The nanobody covered a patch of its target, a DUF6398 domain-containing protein from a Phycisphaerae bacterium, formed by two helices and their neighbouring loops. Small and hydrophobic side chains lay near the middle of this surface, with charged and polar ones around them.

Target sequence: MAAQPQIDERSCRESLERFFGDHPDTATQRRALKALRLLAACETPLRGKPEGWAAGIIYSLANQDRRACGVPGLLNSEVEALFGVSIGTIRKRAAQIERLLAV

Starting nanobody (VHH) sequence: QVQLQESGGGVVGPGGSLRLACAFSGRTSSIYLAAWFRQTPGEERDFVAAIFLSDGGTSYGDFVEGRFTITRDNAKNTVNLQMNFLKPEDTADYYCAAFVKRGSGGSQAYWGQGTQVTVSS

Predicted starting complex, target first:
């Protein structure tokens, strides 16, 4: 039996869609949803709140573009409130995403 | 141009309850997200709870462990934090925040002045 999804993809997608509904950025949204599909295909377990993984995706895309975050002008406290997780968790998950998806 | 006024802080014994309120005034129609944070001296600010004002969706910091509930009262234009089973570790200044998207892009945060919660035996 192939490995089951290692992330709650539906909840994570809903979190991303809410974020981009409030912060429109079509190009970044496409990249974020692609990253989510790639993470869902990984066999590595990605436990914890799906909202934290959504925030990690946004943050990792900002790091790739040398931005402070995936949507310019957001405060760290706003990101924490939007996704319901601490900035420390977001950074750790972003780093893990970057390692998992570098290939 | 949003003003926030917090109330409801105080002193309570362990296991007790408090209800914080955050009243919004000014140009409140563009607020899309409200939240509570807390801070103790010398420490980083902690996320406590948030509510989306469009659909009422809520989220909580992990340390809340089901003890706090954030709600909105549209009639009073307030956001409330019911805190139950309070522990000494919950002692902090509690701040209300409102987040507004600007018409020119970017975001703006408005903060209250804080209300002290002290949990002591």
């Amino acid at each position: 039996m192939a490995a089951q999804p290692q992330i709650d993809e539906r909840s994570c997608r809903e979190s991303l869609e809410r974020f981009f509904g409030d912060h429109p950025d079509t190009a970044t949204q496409r990249r974020a949803l692609k990253a989510l599909r790639l993470l869902a295909a990984c066999e590595t377990p990605l436990r914890g709140k799906p909202e934290g993984w959504a925030a990690g995706i946004i943050y990792s895309l900002a790091n790739q573009d040398r931005r402070a975050c995936g949507v310019p002008g957001l405060l760290n406290s706003e990101v924490e409130a939007l996704f319901g997780v601490s900035i420390g968790t977001i950074r750790k998950r972003a780093a893990q995403i970057e390692r998992l998806l570098a290939v | 141009q949003v003003q926030l006024q917090e109330s409801g802080g105080g002193v309570v014994g362990p296991g007790g309850s408090l209800r914080l309120a955050c009243a919004f005034s000014g140009r409140t129609s563009s607020i899309y997200l409200a939240a509570w944070f807390r801070q103790t001296p010398g420490e980083e600010r902690d996320f406590v709870a948030a509510i989306f004002l469009s659909d009422g969706g809520t989220s909580y910091g992990d340390f809340v462990e089901g003890r706090f509930t954030i709600t909105r009262d549209n009639a009073k234009n307030t956001v409330n934090l019911q805190m139950n089973f309070l522990k000494p570790e919950d002692t902090a200044d509690y701040y209300c925040a409102a987040f507004v998207k600007r018409g020119s892009g970017g975001s703006q945060a408005y903060w209250g002045q804080g209300t002290q919660v002290t949990v002591s035996s």

Residues are numbered sequentially along each chain, not by an antibody scheme. One target helix presented R18 and D22, followed by H23 in a loop; the other presented S77, E78, E80, A81 and L82, with G73 and G84 in flanking loops. All structures and changes in binding described here were computed, and none was measured. Each design was built on, and compared with, the best one so far, called the incumbent.

The first design carried G57V/S59N in CDR2, and the modelled interface improved. Glycine had hardly reached target R18, whereas valine packed against it. Serine had only brushed target A81 and G84, while asparagine hydrogen-bonded to the backbone of A81 and L82 and rested on G84. Either replacement could have supplied the gain, and both entered the incumbent.

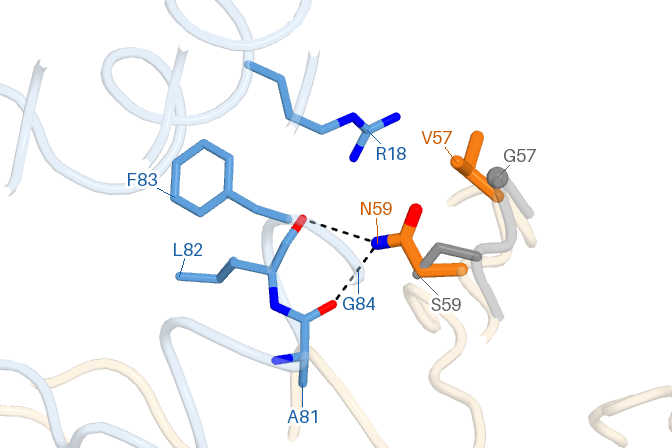
G57V/S59N near target R18, A81, L82 and G84, with old side chains in gray, new ones in orange and target residues in blue. These views use one predicted model apiece and draw its polar contacts as dashes; the text follows the consensus of the predictions, so the two can differ.

F99Y, in CDR3, left the modelled interface about the same. Tyrosine preserved the packing on target S77 and E78, reached L75 and hydrogen-bonded to S77, while binder R45 gained a salt bridge to target E80. These additions brought no evident benefit, and F99 stayed.

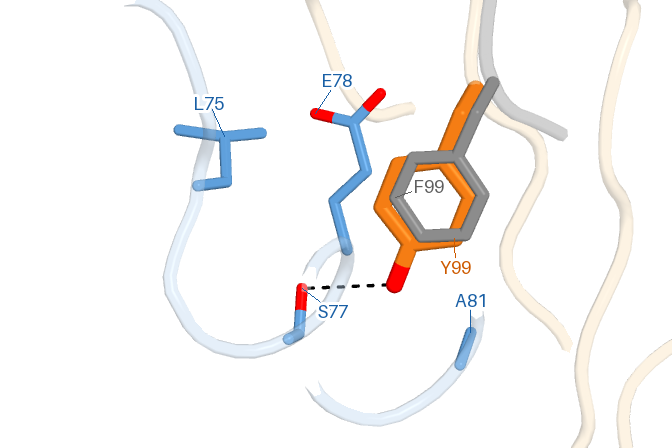
F99Y beside target L75, S77 and E78.

With Y32V in CDR1, the modelled interface deteriorated. The tyrosine had packed on target H23, E78 and L82 and hydrogen-bonded to E78. Valine, short and without a hydroxyl, made no lasting contact, which probably explained the loss.

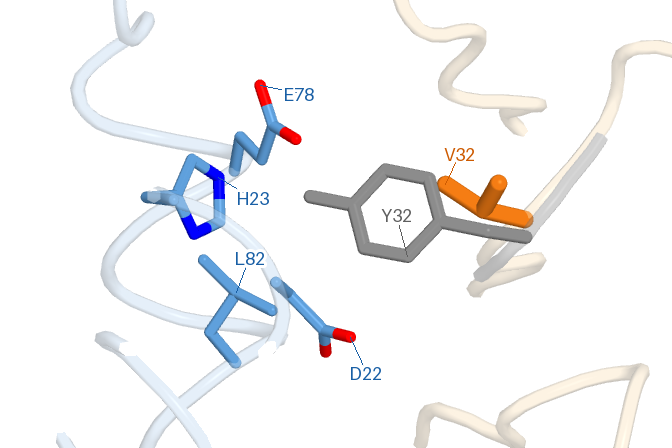
Y32V with target D22, H23, E78 and L82.

F52Y/N59S also made the modelled interface deteriorate. Tyrosine lay against target R18 and L82 just as phenylalanine had. Serine kept the hydrogen bond to the target's A81 backbone but gave up the one to L82 and the packing on G84. This suggested that position 59 was responsible, although neither replacement was tested alone.

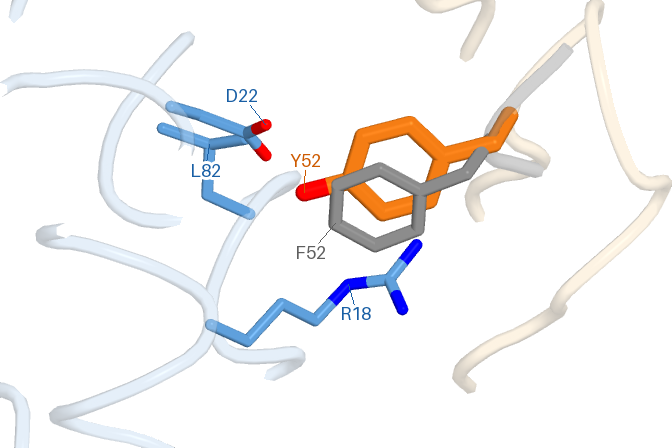
F52Y near target R18, D22 and L82.

Next came N59W/S107N, and the modelled interface deteriorated sharply. In the incumbent, N59 had bonded to the backbone of target A81 and L82, and S107 to target G73 and E78. The new design could not be placed reliably, so its contacts were unknown. Tryptophan may have been too bulky to lie so close to the target backbone.

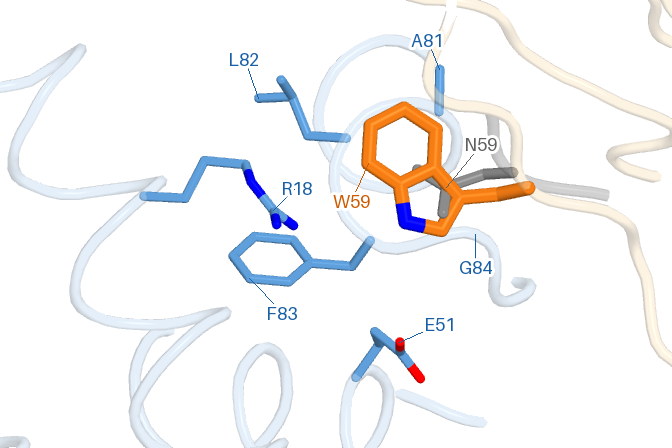
N59W beside target A81, L82, F83 and G84.

The modelled interface deteriorated under F52L/S107V. Leucine lost the ring's packing on target R18 and L82. Valine touched target E78 but lacked serine's hydrogen bond to it, and the backbone bond to G73 disappeared too. Binder Y32 also came away from target L82, so the cost could not be assigned to one position.

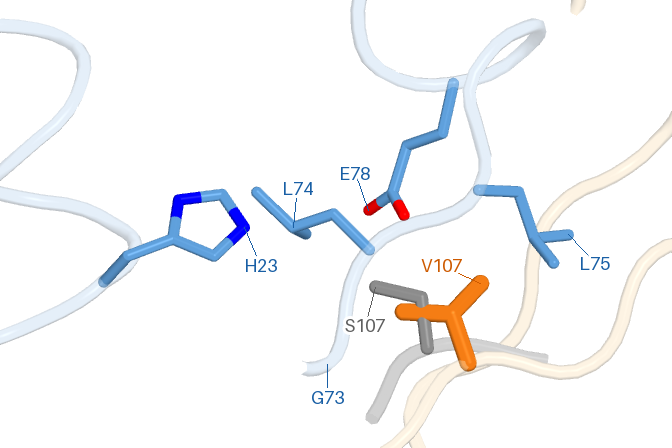
S107V near target G73, L75 and E78.

L33K/A35S, both in CDR1, brought a large deterioration of the modelled interface. L33 had packed on target A81 and L82, with A35 just grazing A81. No trustworthy arrangement emerged for the new pair. A plausible reading was that a charge and a hydroxyl were poorly suited to this nonpolar spot.

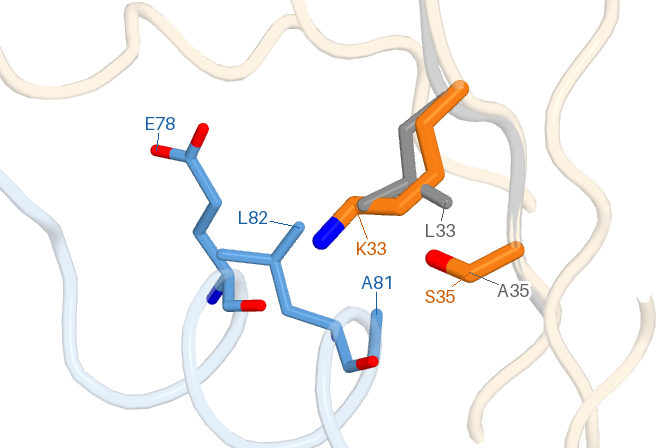
L33K/A35S, laid onto the earlier design's pose, with target E78, A81 and L82.

After F52D/V57Y, the modelled interface was essentially unchanged. Aspartate traded the ring's packing on target R18 and L82 for a salt bridge to R18, though it sat near the like charge of target D22. Tyrosine took over valine's packing on R18. Gains and losses may have cancelled, and the incumbent remained.

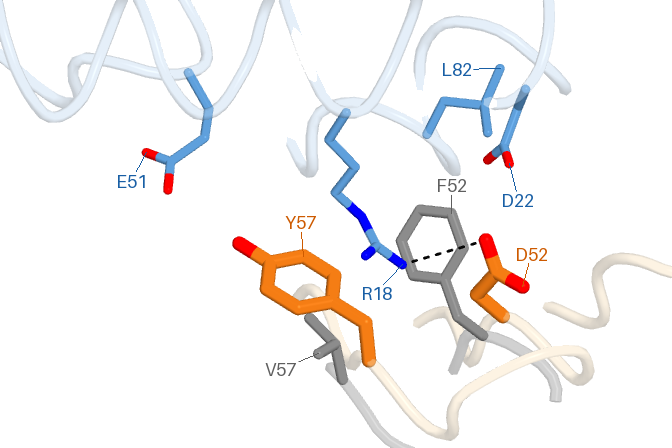
F52D/V57Y near target R18, D22 and L82.

A50W/V57E caused the modelled interface to deteriorate severely. The small A50 had sat directly against target A81, and V57 against R18. Glutamate could in principle pair with that arginine, but the prediction settled on no reliable complex. Crowding by tryptophan was a likely cause, though not an isolated one.

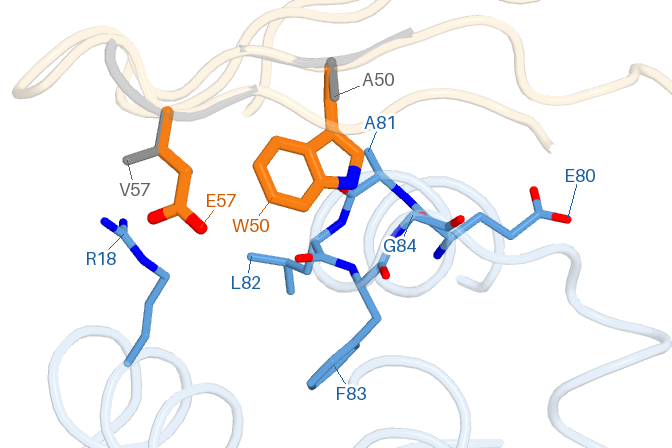
V57E/A50W, laid onto the earlier design's pose, with target R18, A81 and L82.

With L33V alone, the modelled interface improved. Leucine had packed on target A81 and L82, whereas valine only skimmed them, so the contacts did not explain the gain. Perhaps a smaller nonpolar side chain let its neighbours settle more comfortably. This design became the incumbent.

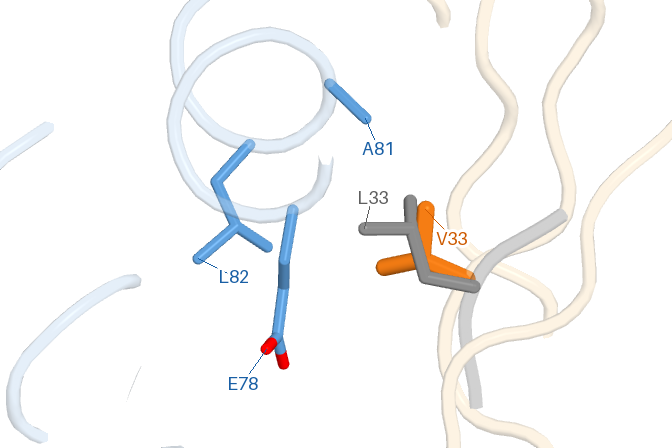
L33V beside target E78, A81 and L82.

V33L/G105S followed, and the modelled interface deteriorated. Leucine regained its packing on target A81 and L82, but binder Y32 lost its packing on target E78. Serine gave up glycine's faint contact with target G73. The result agreed with a preference for valine at 33, although G105S may have contributed.

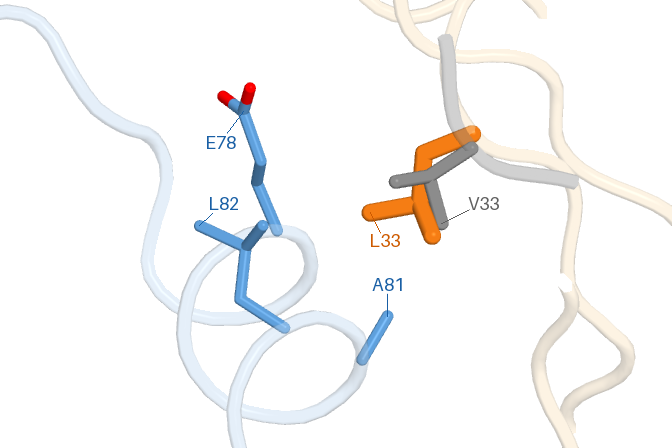
V33L with target E78, A81 and L82.

F52W improved the modelled interface. Tryptophan kept the packing on target R18 and L82 and added a hydrogen bond to D22, for which its indole NH provides a donor that phenylalanine lacks. This apparently outweighed the loss of a salt bridge between binder K101 and target D22, and W52 joined the incumbent.

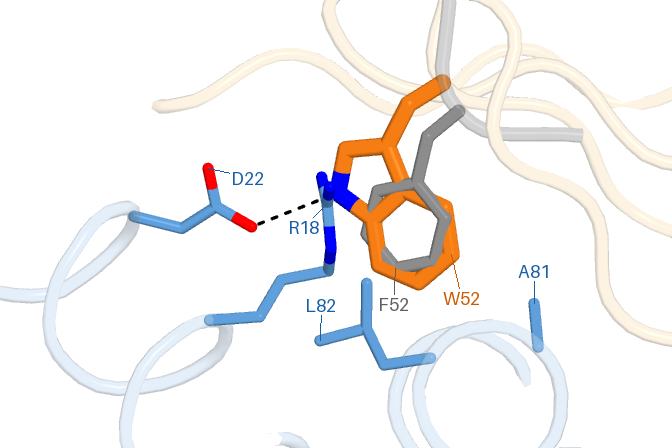
F52W among target R18, D22, A81 and L82.

For Y32W/K101R, the deterioration of the modelled interface was large. Tryptophan packed on target D22, H23 and L82, but lost tyrosine's hydrogen bonds to H23 and E78 and its packing on E78. Arginine kept lysine's bond to the target's D22 backbone while shifting its packing from H23 to D22. The missing hydroxyl seemed the likelier cause, though the replacements were not separated.

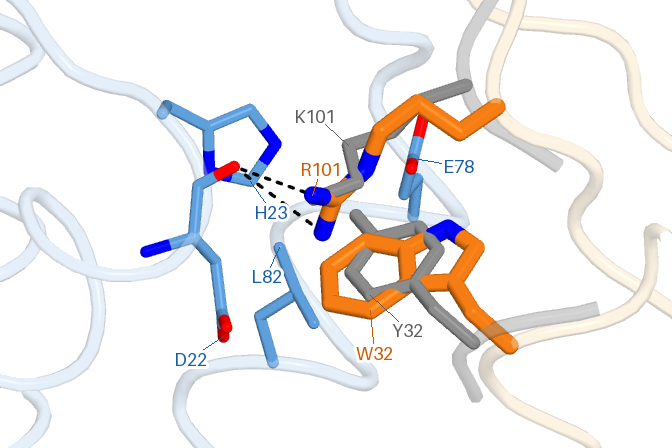
Y32W/K101R near target D22, H23, E78 and L82.

G105P made no appreciable difference to the modelled interface. Glycine had scarcely touched target G73, and proline made no persistent contact, consistent with a peripheral position in CDR3. Glycine was retained.

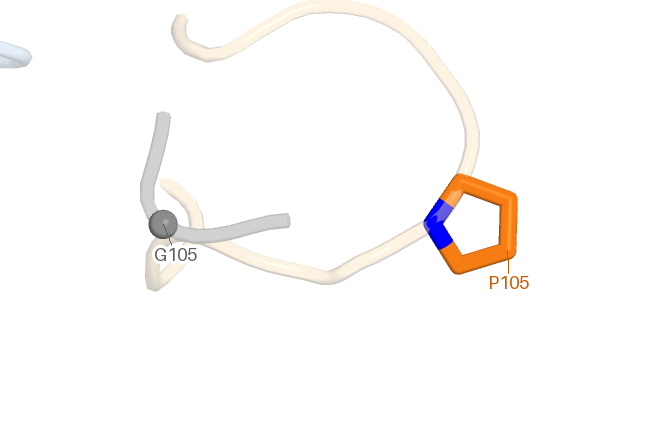
G105P, with the old binder laid onto the new pose and no target residue close enough to be drawn.

When W52I was introduced, the modelled interface deteriorated markedly. Isoleucine still touched target L82 but lost the packing on R18 and the hydrogen bond to D22, and binder Y32 no longer packed on D22 or L82. A branched aliphatic side chain apparently offered too little to the charged residues here.

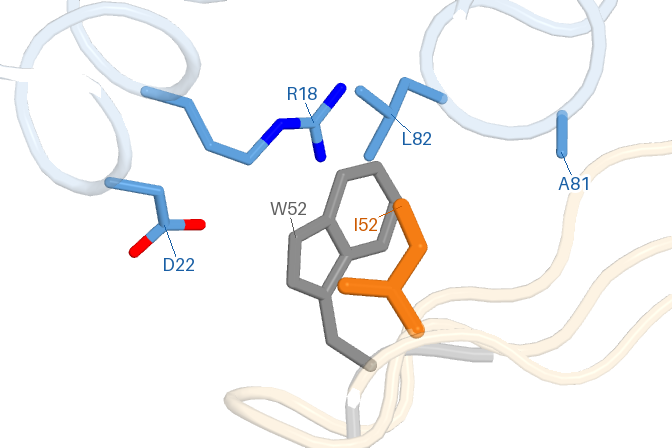
W52I with target R18, D22, A81 and L82.

F99L likewise produced a steep deterioration in the modelled interface. Phenylalanine had covered target S77 and E78; leucine left S77 and lay against E78 and L82. Binder Y32 lost both its packing and its hydrogen bond to E78, and new contacts elsewhere did not compensate. Since tyrosine had been tolerated, a ring at 99 probably helped to organize this region.

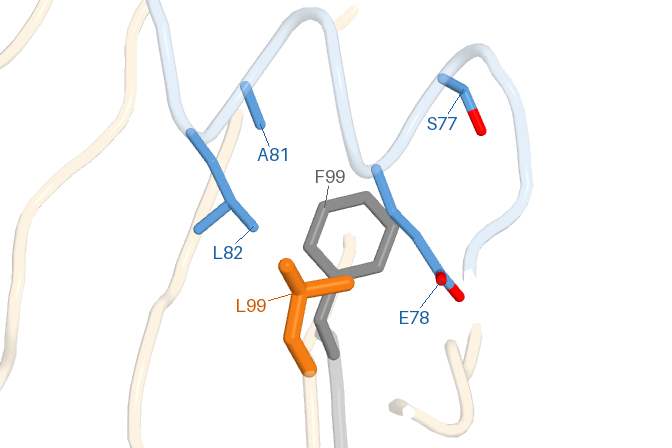
F99L beside target S77, E78, A81 and L82.

The modelled interface held steady with S107N. Serine had hydrogen-bonded to target E78 and the G73 backbone, while asparagine had no stable partner. Binder K101 regained a salt bridge to target D22, perhaps in compensation. S107 stayed, but its bonds appeared dispensable, which pointed to N59W as the main problem in the earlier N59W/S107N design.

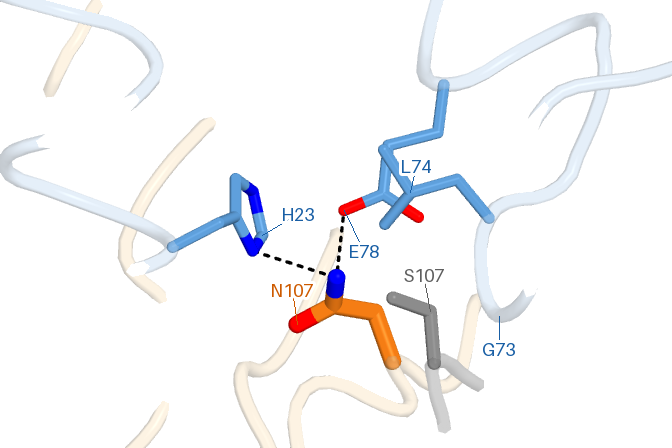
S107N near target H23, G73, L74 and E78.

With D55G/K101Q, the modelled interface deteriorated. Glycine removed the salt bridge to target R18. Glutamine reproduced lysine's hydrogen bond to the target's D22 backbone and its packing on H23. The lost bridge was the more visible explanation, but removing lysine's charge near D22 may also have mattered.

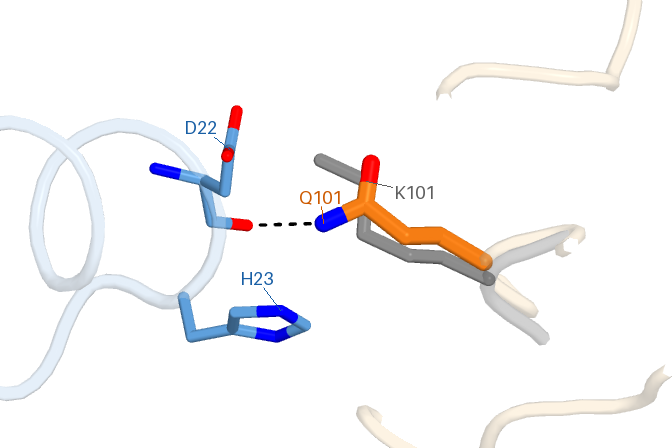
K101Q beside target D22 and H23.

The best design overall carried L33V/F52W/G57V/S59N. Its modelled interface was greatly improved over the starting one and was predicted with confidence.

Final nanobody sequence: QVQLQESGGGVVGPGGSLRLACAFSGRTSSIYVAAWFRQTPGEERDFVAAIWLSDGVTNYGDFVEGRFTITRDNAKNTVNLQMNFLKPEDTADYYCAAFVKRGSGGSQAYWGQGTQVTVSS

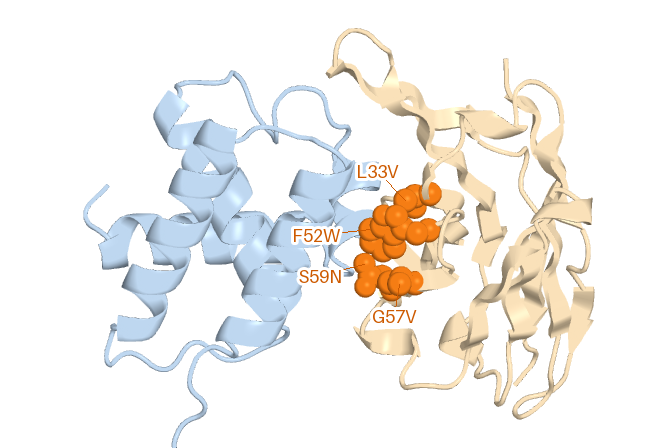
The whole final complex, with the target in pale blue, the binder in pale orange and the side chains that differ from the start as orange spheres.

The predictions favored aromatic side chains at three binder positions. Tyrosine at 32 joined packing on target L82 with hydrogen bonds to H23 and E78. Tryptophan at 52 spanned target R18 and L82 while bonding to D22, and phenylalanine or tyrosine at 99 covered target S77 and E78. Around these, the best model had D55 and V57 against target R18, N59 bonding to the backbone of target A81 and L82, and K101 beside target D22. Binder F37, F47, Y60, D62 and W111 supplied framework contacts but were never varied.

Facing target A81, the predictions favored small nonpolar residues, valine at 33 and alanine at 50, while positions 105 and 107 tolerated some change. They argued most directly against shrinking 32, 52 or 99 to an aliphatic side chain. Less certainly, because the replacements came in pairs, they disfavored tryptophan at 32, 50 or 59, lysine at 33 and loss of the acid at 55.